# An antibody Fv against a sensory rhodopsin transducer

The target is a sensory rhodopsin transducer from *Caldicellulosiruptor*, or possibly one domain of it. The binder is an antibody Fv, made of a heavy and a light variable domain.

Target sequence: MKHLGKKVWVIPDGYIPSEGSMSIPGHECLCIVNTGDSDAKVKLTVFFEDREPVESDYFIVKARRTIHTWLNKPELIGGLIIPKEVPYSLVVESDKEIVVQMSRLDTRLGNMALLSVIGFPIE

Starting design: VH: QVQLVQSGAEVKKPGASVKVSCKAFGYTFTNPNVHWVRQAPGQGLEWVGWISFYVGYTNYAQKFQGRVTMTRDTSISTAYMELSRLRSDDTAVYYCARKYFPESMHDLREYWGQGTMVTVSS VL: DIQMTQSPSSVSASVGDRVTIACRASQSVDLLVNWYQQRPGKAPQLLIYAADDLVSGVPSRFSGSGSGTDFTLTINSLQPEDFATYYCQQSYSLLRTFGGGTKLEIK

Structure prediction before any mutation:
């Protein structure tokens, strides 16, 4: 199968909530599928309201695989540290075409708020 | 014109501490990670650790855990590495390094400081 | 820690030769291997990142290949300025590690 999707994706609404429930902590999950036969080299850039953008080192989405990685785990996203409870936007860059989605689970205040959004494809 | 400038050479006795600085000039780095690498005379490169410059999060090689502390002062674009309880085998040149992507993921640059010689002698 | 084993430890070669340097990781590091050149008395310089991506301005006679555990740096048509020490480094782990180095000397 060829690489489906685009090489650059934007998700303008990022926010990693602090933990709420003891059993299910709040998080943001970055979802990427690589449908092609070659590994994809991926880099993240985070934009903030009040400070300069920051970027990750490369990480890999293996050929014909998907990832569902929590954005508070720097070891899984090229060493990038995203502060909790700070609004941000995410740019995802890849050397191969991919498809990108992000979801958020917020468990503060004793309820569960879930959202899921497909990334906006650029090129 | 991007440049990393490190503090000058240090001579220390065993048991002392040393603090090396690394100041960035000419550009605000978008990659937040500042890496520290050392090289003993006639030896290879040894990674010491890194600090996320804007957040202050650190990761140290296991060998240095408990003896190294990395900090930074964002107001003067300077990162620091402090190594305590020095011993003779800590004698090395200590380098800082930073990545920079001027326009895209395909245009990676990496800048190194000039190195700081730390000599530990009894 | 992920160990990077580099071979050979030294190579003697002539201008115009083709030189290959190997690096083996103790576990899979995917494509996340960098190659550095260090000339005597100078700081290291990044040549190749992510296994096979050349840093802008690095001559095309340099190339990298490999994935998983086995990686190579190749210099085609060696030039006088290429006599230096070369290091591989894995960037798969937050805790980076370097190979032991390969000293490339003029024959």
């Amino acid at each position: 199968m060829k690489h489906l999707g685009k090489k650059v994706w934007v998700i303008p609404d990022g926010y990693i909530p602090s933990e709420g429930s003891m059993s299910i902590p709040g998080h943001e999950c970055l979802c990427i599928v690589n449908t092609g036969d070659s590994d994809a080299k991926v880099k993240l850039t985070v934009f903030f309201e009040d400070r300069e953008p920051v970027e990750s080192d490369y990480f890999i989405v293996k050929a014909r695989r998907t990832i569902h990685t929590w954005l508070n785990k720097p070891e899984l996203i090229g060493g990038l540290i995203i502060p909790k409870e700070v609004p941000y936007s995410l740019v995802v860059e890849s050397d191969k075409e991919i498809v990108v989605q992000m979801s958020r689970l917020d468990t503060r205040l004793g309820n569960m708020a879930l959202l899921s959004v497909i990334g906006f494809p650029i090129e | 014109q991007v440049q990393l400038v490190q503090s000058g050479a240090e001579v220390k006795k065993p048991g002392a501490s040393v603090k090396v600085s690394c100041k960035a000039f000419g550009y605000t780095f978008t990659n937040p990670n500042v890496h520290w690498v050392r090289q003993a005379p006639g030896q290879g490169l040894e990674w010491v650790g890194w600090i996320s410059f804007y957040v202050g999060y650190t990761n140290y090689a296991q060998k240095f855990q408990g003896r190294v502390t990395m900090t930074r002062d964002t107001s003067i674009s300077t990162a620091y590495m402090e190594l305590s309880r020095l011993r003779s085998d800590d004698t090395a040149v200590y380098y800082c390094a930073r990545k920079y992507f001027p326009e895209s993921m395909h245009d990676l640059r990496e800048y190194w400081g000039q190195g700081t010689m730390v000599t530990v002698s009894s | 820690d992920i160990q990077m084993t580099q071979s050979p430890s030294s190579v003697s070669a002539s201008v115009g030769d083709r030189v290959t340097i190997a690096c083996r990781a103790s576990q899979s590091v995917d494509l996340l291997v960098n190659w550095y050149q260090q000339r005597p008395g100078k700081a290291p310089q990044l040549l190749i990142y992510a296994a096979d991506d050349l840093v802008s301005g690095v001559p095309s006679r340099f190339s990298g290949s490999g994935s998983g555990t086995d990686f190579t740096l190749t210099i085609n048509s060696l030039q006088p300025e290429d006599f230096a020490t070369y290091y591989c480094q894995q960037s798969y782990s937050l805790l980076r590690t370097f190979g032991g180095g390969t000293k490339l000397e003029i024959k």

Residues are numbered sequentially along each chain, without an antibody numbering scheme. All structures and outcomes here are computed predictions, and none is an experimental measurement.

The site consists mostly of strands and loops. Target Tyr58 and Ile60 offer nonpolar surface among charged residues, including Lys41, Lys43, Glu55, Asp57 and Lys62. Another part of the site runs from helical Pro74 and Glu75 through a loop bearing Gly78, Gly79 and Ile81. Each variant is made from the running best, initially the starting design, and compared with it.

## 1. Light Leu94Arg

Consider light Leu94Arg, which is predicted to worsen binding greatly. In the starting design, this CDR-L3 leucine rests against target Pro74 and Glu75. Arginine might seem a natural partner for the glutamate, but the variant yields no reliable bound structure. A long, charged side chain may be a poor replacement for compact nonpolar packing here. Leucine stays.

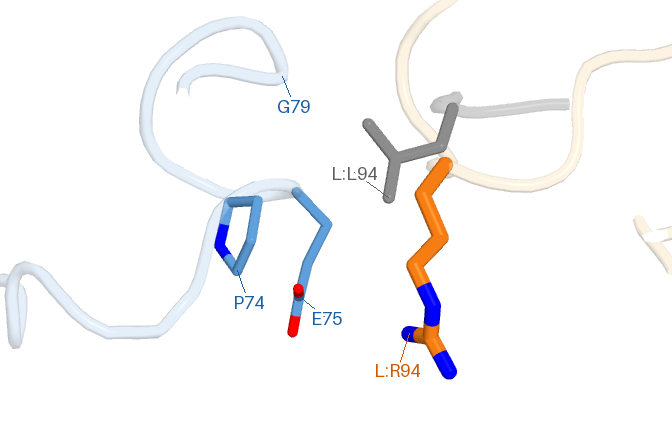
Light Leu94Arg, with the old side chain in gray, the new one in orange, and target Pro74, Glu75 and Gly79 in blue. Dashes in these pictures mark polar contacts in a single prediction; the text follows the consensus of the predictions, so the two can differ.

## 2. Light Leu31Phe

Once light Leu31Phe is in the sequence, predicted affinity is far lower. The leucine, in CDR-L1, lies against target Lys41 and Ile60, whereas the phenylalanine variant cannot be placed on the target with confidence. Since both residues are hydrophobic, the likely difficulty is the size and rigidity of the ring. The substitution is dropped.

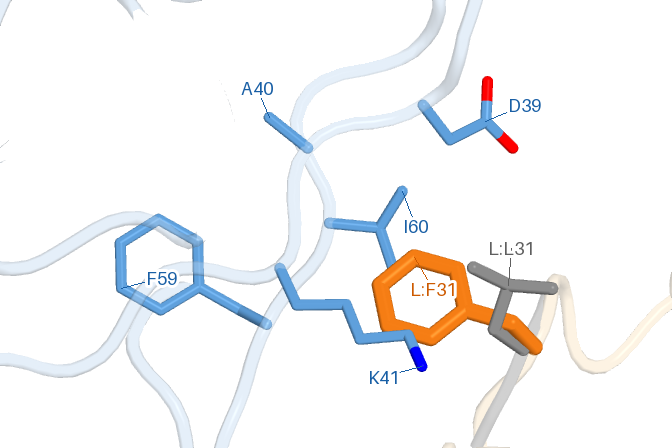
Light Leu31Phe laid onto the earlier design's pose, near target Lys41, Phe59 and Ile60.

## 3. Heavy Asn33Gln

Provided heavy Asn33Gln is present, the binder's hold on the target is expected to tighten greatly. The CDR-H1 asparagine only grazes target Asp57 and Gly79, and glutamine adds just a faint touch on Gly78. The clearer change is elsewhere: heavy Lys99, which previously only leaned against target Asp57, now forms a salt bridge with it.

Glutamine carries the same amide one methylene farther out, which may help the charged pair settle into a better geometry. This variant becomes the running best.

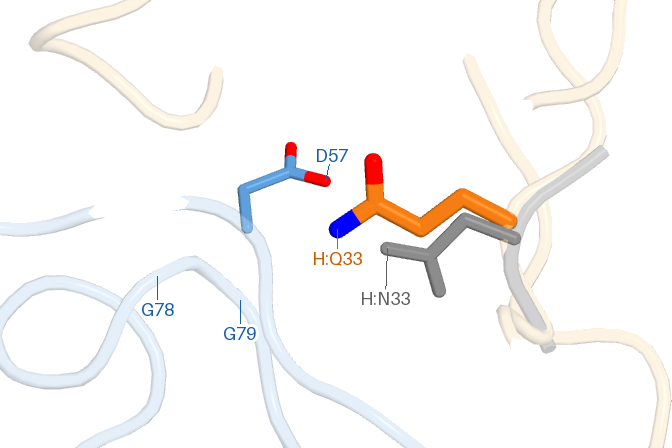
Heavy Asn33Gln with target Asp57, Gly78 and Gly79.

## 4. Light Asp52Gln

It would seem that light Asp52Gln leaves predicted affinity about where it was. The CDR-L2 aspartate forms a salt bridge with target Lys41, while glutamine makes no lasting contact. Target Lys41 also loses its packing with light Leu31 and its backbone hydrogen bond with light Ala50, and light Leu32 comes away from target Tyr58.

The contacts do not explain why these losses cost so little, although light Asp53 remains as a charged partner for the lysine. The running best keeps aspartate.

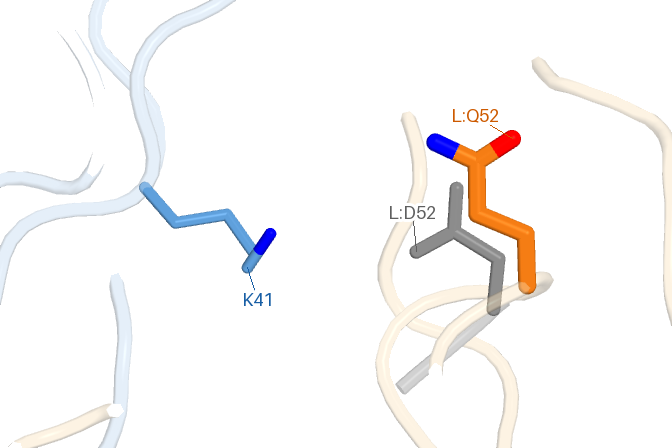
Light Asp52Gln with target Lys41.

## 5. Heavy Pro32Tyr

Once it carries heavy Pro32Tyr, the Fv is predicted to bind far more loosely. The CDR-H1 proline sits against target Val54, and with tyrosine no dependable complex emerges. Proline is compact and restricts the backbone, so the substitution may both unsettle the loop and crowd the interface. Proline is retained.

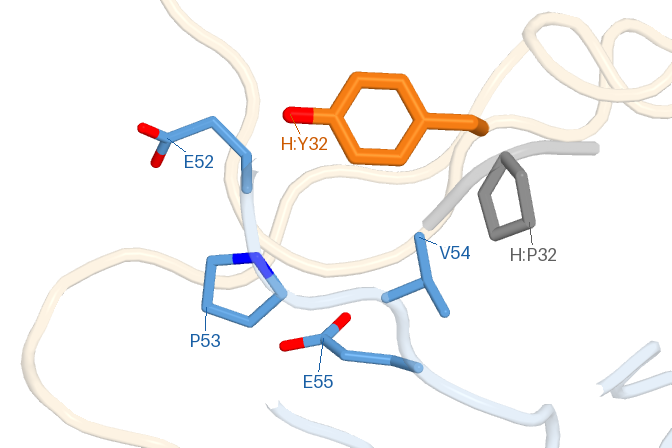
Heavy Pro32Tyr laid onto the earlier design's pose, near target Pro53, Val54 and Glu55.

## 6. Heavy Pro32Asn/Met105Ile

The prediction for heavy Pro32Asn/Met105Ile is that it hurts binding. Asparagine gives up proline's packing against target Val54 and merely brushes Glu55. In CDR-H3, isoleucine keeps methionine's contacts with target Lys43, Tyr58 and Glu93, including the backbone hydrogen bond to Tyr58, but trades Ser94 for Val42. Packing also lapses between heavy Thr30 and target Glu55, and between light Leu94 and target Pro74.

A more flexible CDR-H1 or a poorly fitting branched side chain could be responsible, and this variant cannot separate them. Neither substitution is kept.

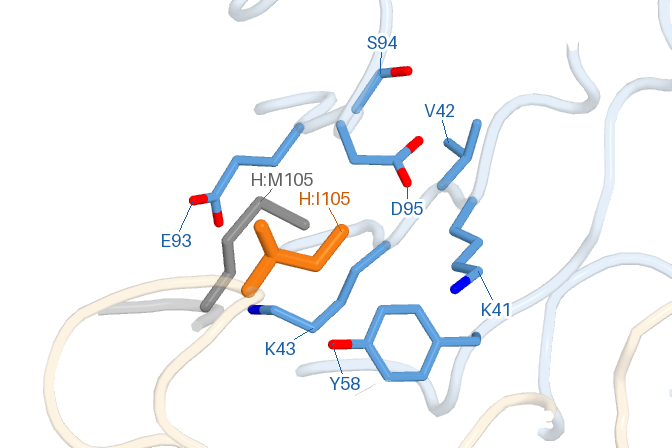
Heavy Met105Ile with target residues including Val42, Lys43, Tyr58, Glu93 and Ser94.

## 7. Heavy Val55Ala

Consider heavy Val55Ala, which leaves modelled binding much as it was. Valine in CDR-H2 touches target Ile81, and alanine still does. A methyl group appears sufficient for this nonpolar contact, though trimming the side chain brings no advantage. Valine stays.

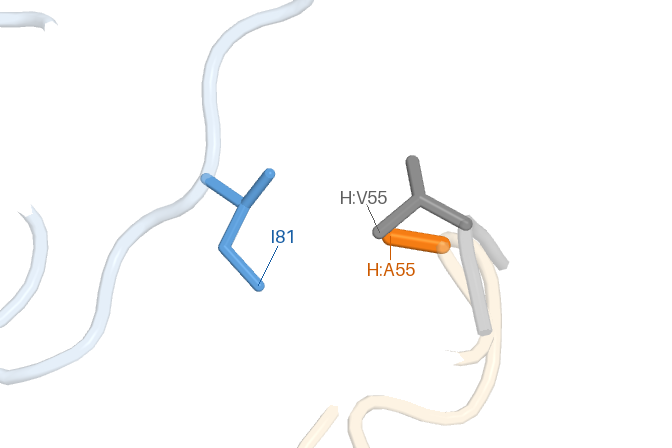
Heavy Val55Ala with target Ile81.

## 8. Light Ala50Glu

With light Ala50Glu in the sequence, computed affinity falls sharply. This CDR-L2 alanine fits against target Lys41 and makes a backbone hydrogen bond to it. Glutamate could in principle pair with the lysine, yet the variant has no convincing bound arrangement. It may be too large for the space, or add too much negative charge beside light Asp52 and Asp53. Alanine is retained.

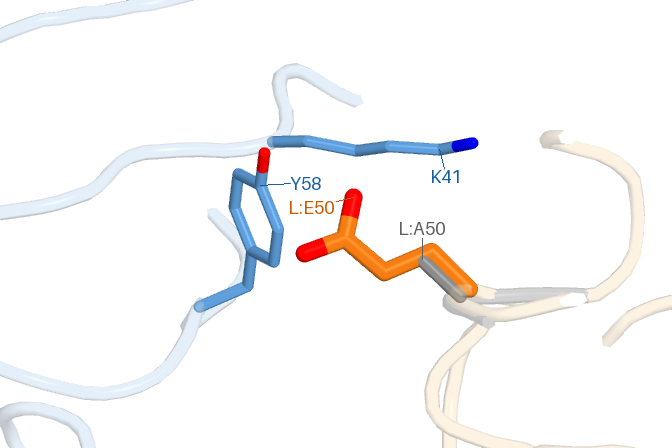
Light Ala50Glu laid onto the earlier design's pose, near target Lys41 and Tyr58.

## 9. Light Leu31Gln

With light Leu31Gln present, the binder's grip is expected to hold about steady. Glutamine preserves leucine's contact with target Lys41 but loses the one with Ile60. Set beside the phenylalanine variant, this suggests that a flexible side chain of moderate size matters more here than hydrophobicity. The running best keeps leucine.

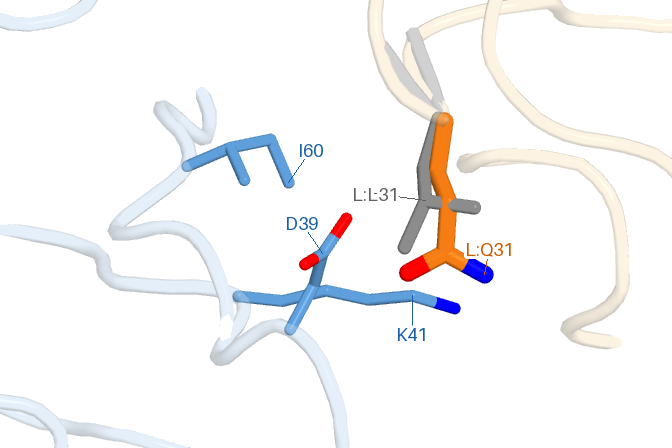
Light Leu31Gln with target Asp39, Lys41 and Ile60.

## 10. Heavy Lys99Ile

It would seem that heavy Lys99Ile leaves predicted affinity far lower. This CDR-H3 lysine supplies the salt bridge to target Asp57 that appears with heavy Asn33Gln. The isoleucine variant has no trustworthy placement on the target. Isoleucine lacks both the charge and the reach of lysine, so the result supports the inference that this ion pair matters. Lysine stays.

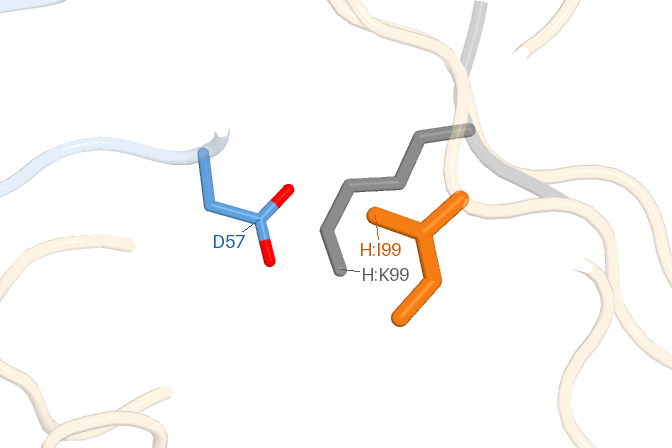
Heavy Lys99Ile laid onto the earlier design's pose, near target Asp57.

## 11. Heavy Met105Val

Once heavy Met105Val is introduced, the Fv is predicted to bind much more loosely. Valine still touches target Lys43 and Tyr58, but it loses methionine's contacts with Glu93 and Ser94 and the backbone hydrogen bond to Tyr58. A short side chain branched next to the backbone apparently cannot span these strands as the long, unbranched methionine does. Methionine is retained.

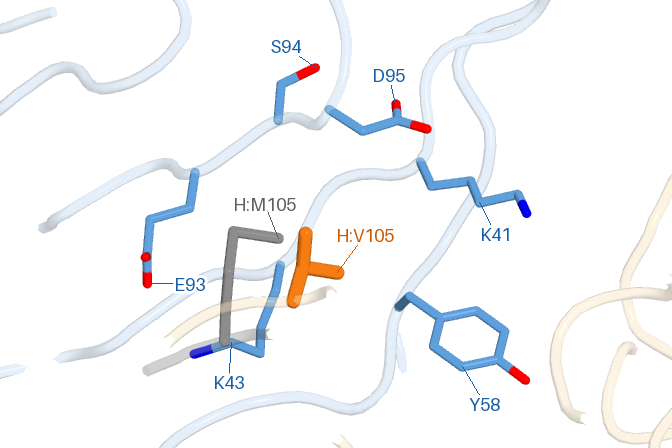
Heavy Met105Val with target residues including Lys43, Tyr58, Glu93 and Ser94.

## 12. Heavy Leu108Val

The prediction for heavy Leu108Val is that it helps binding. Neither residue at this CDR-H3 position makes steady contact with the target, but the interface shifts. Heavy Phe101 gains a backbone hydrogen bond to target Glu55, heavy Met105 gains one to target Glu93, and light Asp53 now hydrogen bonds to target Tyr58. Heavy Pro32 loses its packing against target Val54.

The smaller residue probably acts indirectly, letting CDR-H3 sit better against the strands. This variant, which retains heavy Asn33Gln, becomes the running best.

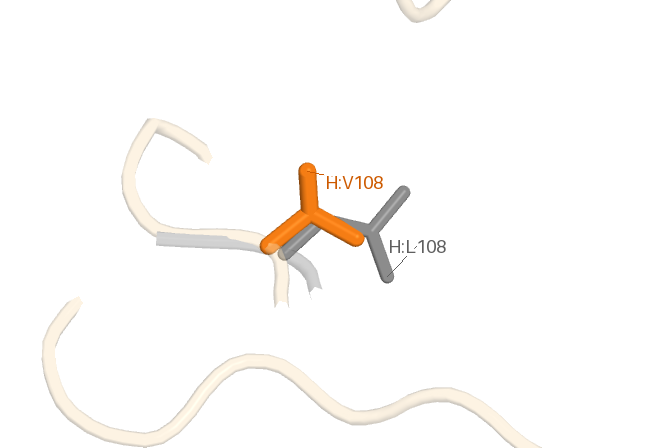
Heavy Leu108Val, with no target residue close enough to be drawn.

## 13. Heavy Ser52Asp/Tyr57Trp

Consider heavy Ser52Asp/Tyr57Trp, which is predicted to improve binding. Both positions lie in CDR-H2. Aspartate, like serine before it, only skims target Ile81. Tyrosine in the running best covers target Pro74 and Ile81, and tryptophan extends that cover to Gly79. Meanwhile, heavy Gln33 loses a hydrogen bond that it makes to the backbone of target Gly78 in the running best.

A broad indole plausibly suits the flat backbone surface that glycine exposes, but neither substitution is tested alone, so the gain belongs to the pair. Both are carried forward.

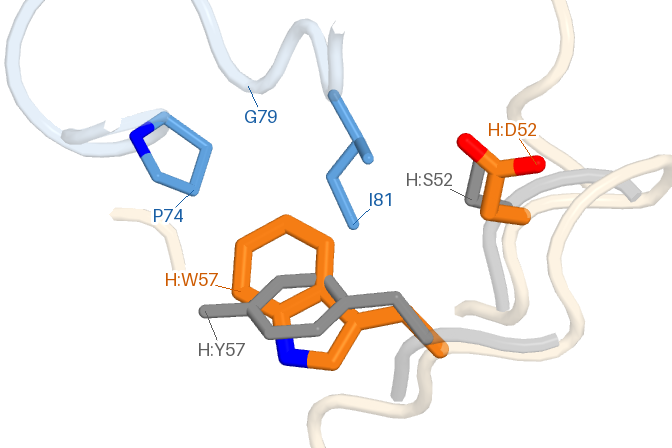
Heavy Ser52Asp/Tyr57Trp with target Pro74, Gly79 and Ile81.

## 14. Heavy Val55Asp/Met105Ile

Once heavy Val55Asp/Met105Ile is in the sequence, expected affinity is lower. Aspartate keeps valine's contact with target Ile81, though it sets a charge against a nonpolar group. Isoleucine retains packing with target Lys43 and Glu93 and the backbone hydrogen bond to Tyr58. It loses the packing that methionine now has with Lys41, Tyr58 and Ser94, along with the backbone hydrogen bond to Glu93.

Heavy Gln33 regains its bond to the backbone of target Gly78, apparently without making up the difference. Either substitution could be at fault, and neither is kept.

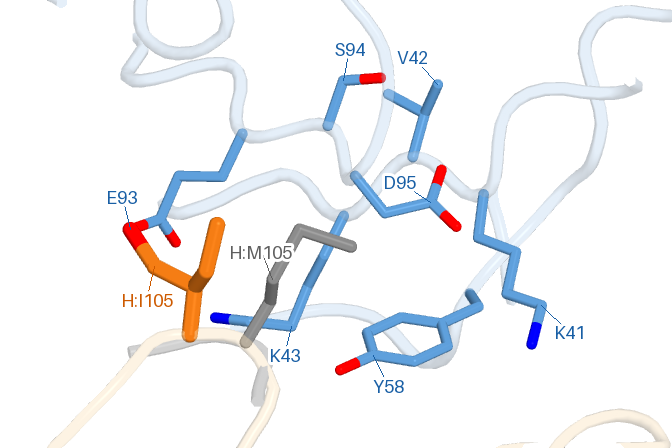
Heavy Met105Ile with target residues including Lys41, Lys43, Tyr58, Glu93 and Ser94.

## 15. Heavy Pro32Lys/light Leu31Lys

When heavy Pro32Lys/light Leu31Lys is present, the binder's hold is predicted to loosen greatly. In the running best, heavy Pro32 only grazes target Glu55, while light Leu31 lies against target Lys41 and Ile60. With both lysines, the bound position is too uncertain to assign contacts.

Losing proline may disturb CDR-H1, and the new light-chain lysine may repel target Lys41, but the effects cannot be told apart. The running best is unchanged.

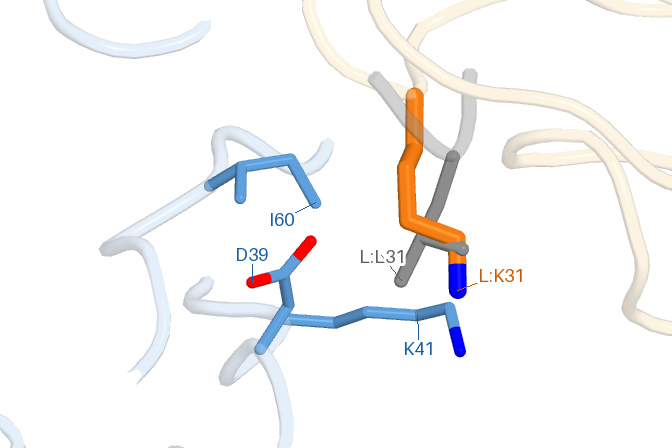
Light Leu31Lys with target Asp39, Lys41 and Ile60.

## The resulting design

The best design overall is variant 13, carrying heavy Asn33Gln/Ser52Asp/Tyr57Trp/Leu108Val and the original light chain. It is predicted to bind far better than the starting design, and its interface is modelled with confidence.

Final design: VH: QVQLVQSGAEVKKPGASVKVSCKAFGYTFTNPQVHWVRQAPGQGLEWVGWIDFYVGWTNYAQKFQGRVTMTRDTSISTAYMELSRLRSDDTAVYYCARKYFPESMHDVREYWGQGTMVTVSS VL: DIQMTQSPSSVSASVGDRVTIACRASQSVDLLVNWYQQRPGKAPQLLIYAADDLVSGVPSRFSGSGSGTDFTLTINSLQPEDFATYYCQQSYSLLRTFGGGTKLEIK

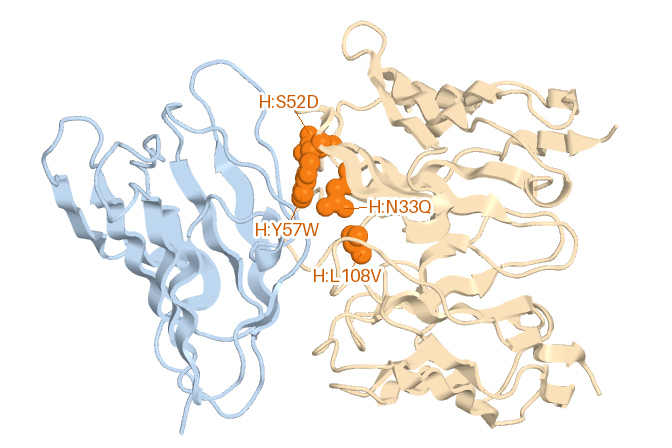
The whole final complex, with the target in pale blue, the binder in pale orange, and side chains that differ from the start as orange spheres.

## What this target wants from a binder

Along the target's strands, the predictions favor a closely fitted CDR-H3. Heavy Phe101 and Met105 both engage target Lys43 and Tyr58, and heavy position 105 does best with long, unbranched methionine. Target Asp57 is met by positive charge from heavy Lys99 and light Arg96. Glutamine at heavy 33 and valine at heavy 108 appear to support this interface while touching the target little or not at all.

Around target Pro74, Gly79 and Ile81, the predictions favor heavy Trp57 together with Asp52, and a small nonpolar residue at heavy 55. In the light chain, they favor leucine at 94, alanine at 50, and leucine or glutamine at 31. Light-chain aspartates pair with target Lys41 and Lys62, although light Asp52 appears dispensable.

The predictions argue against replacing heavy Pro32, putting valine or isoleucine at heavy 105, or exchanging heavy Lys99 for a nonpolar residue. They also disfavor a bulky ring at light 31 and large charged residues at light 50 or 94, even where the target offers an opposite charge nearby.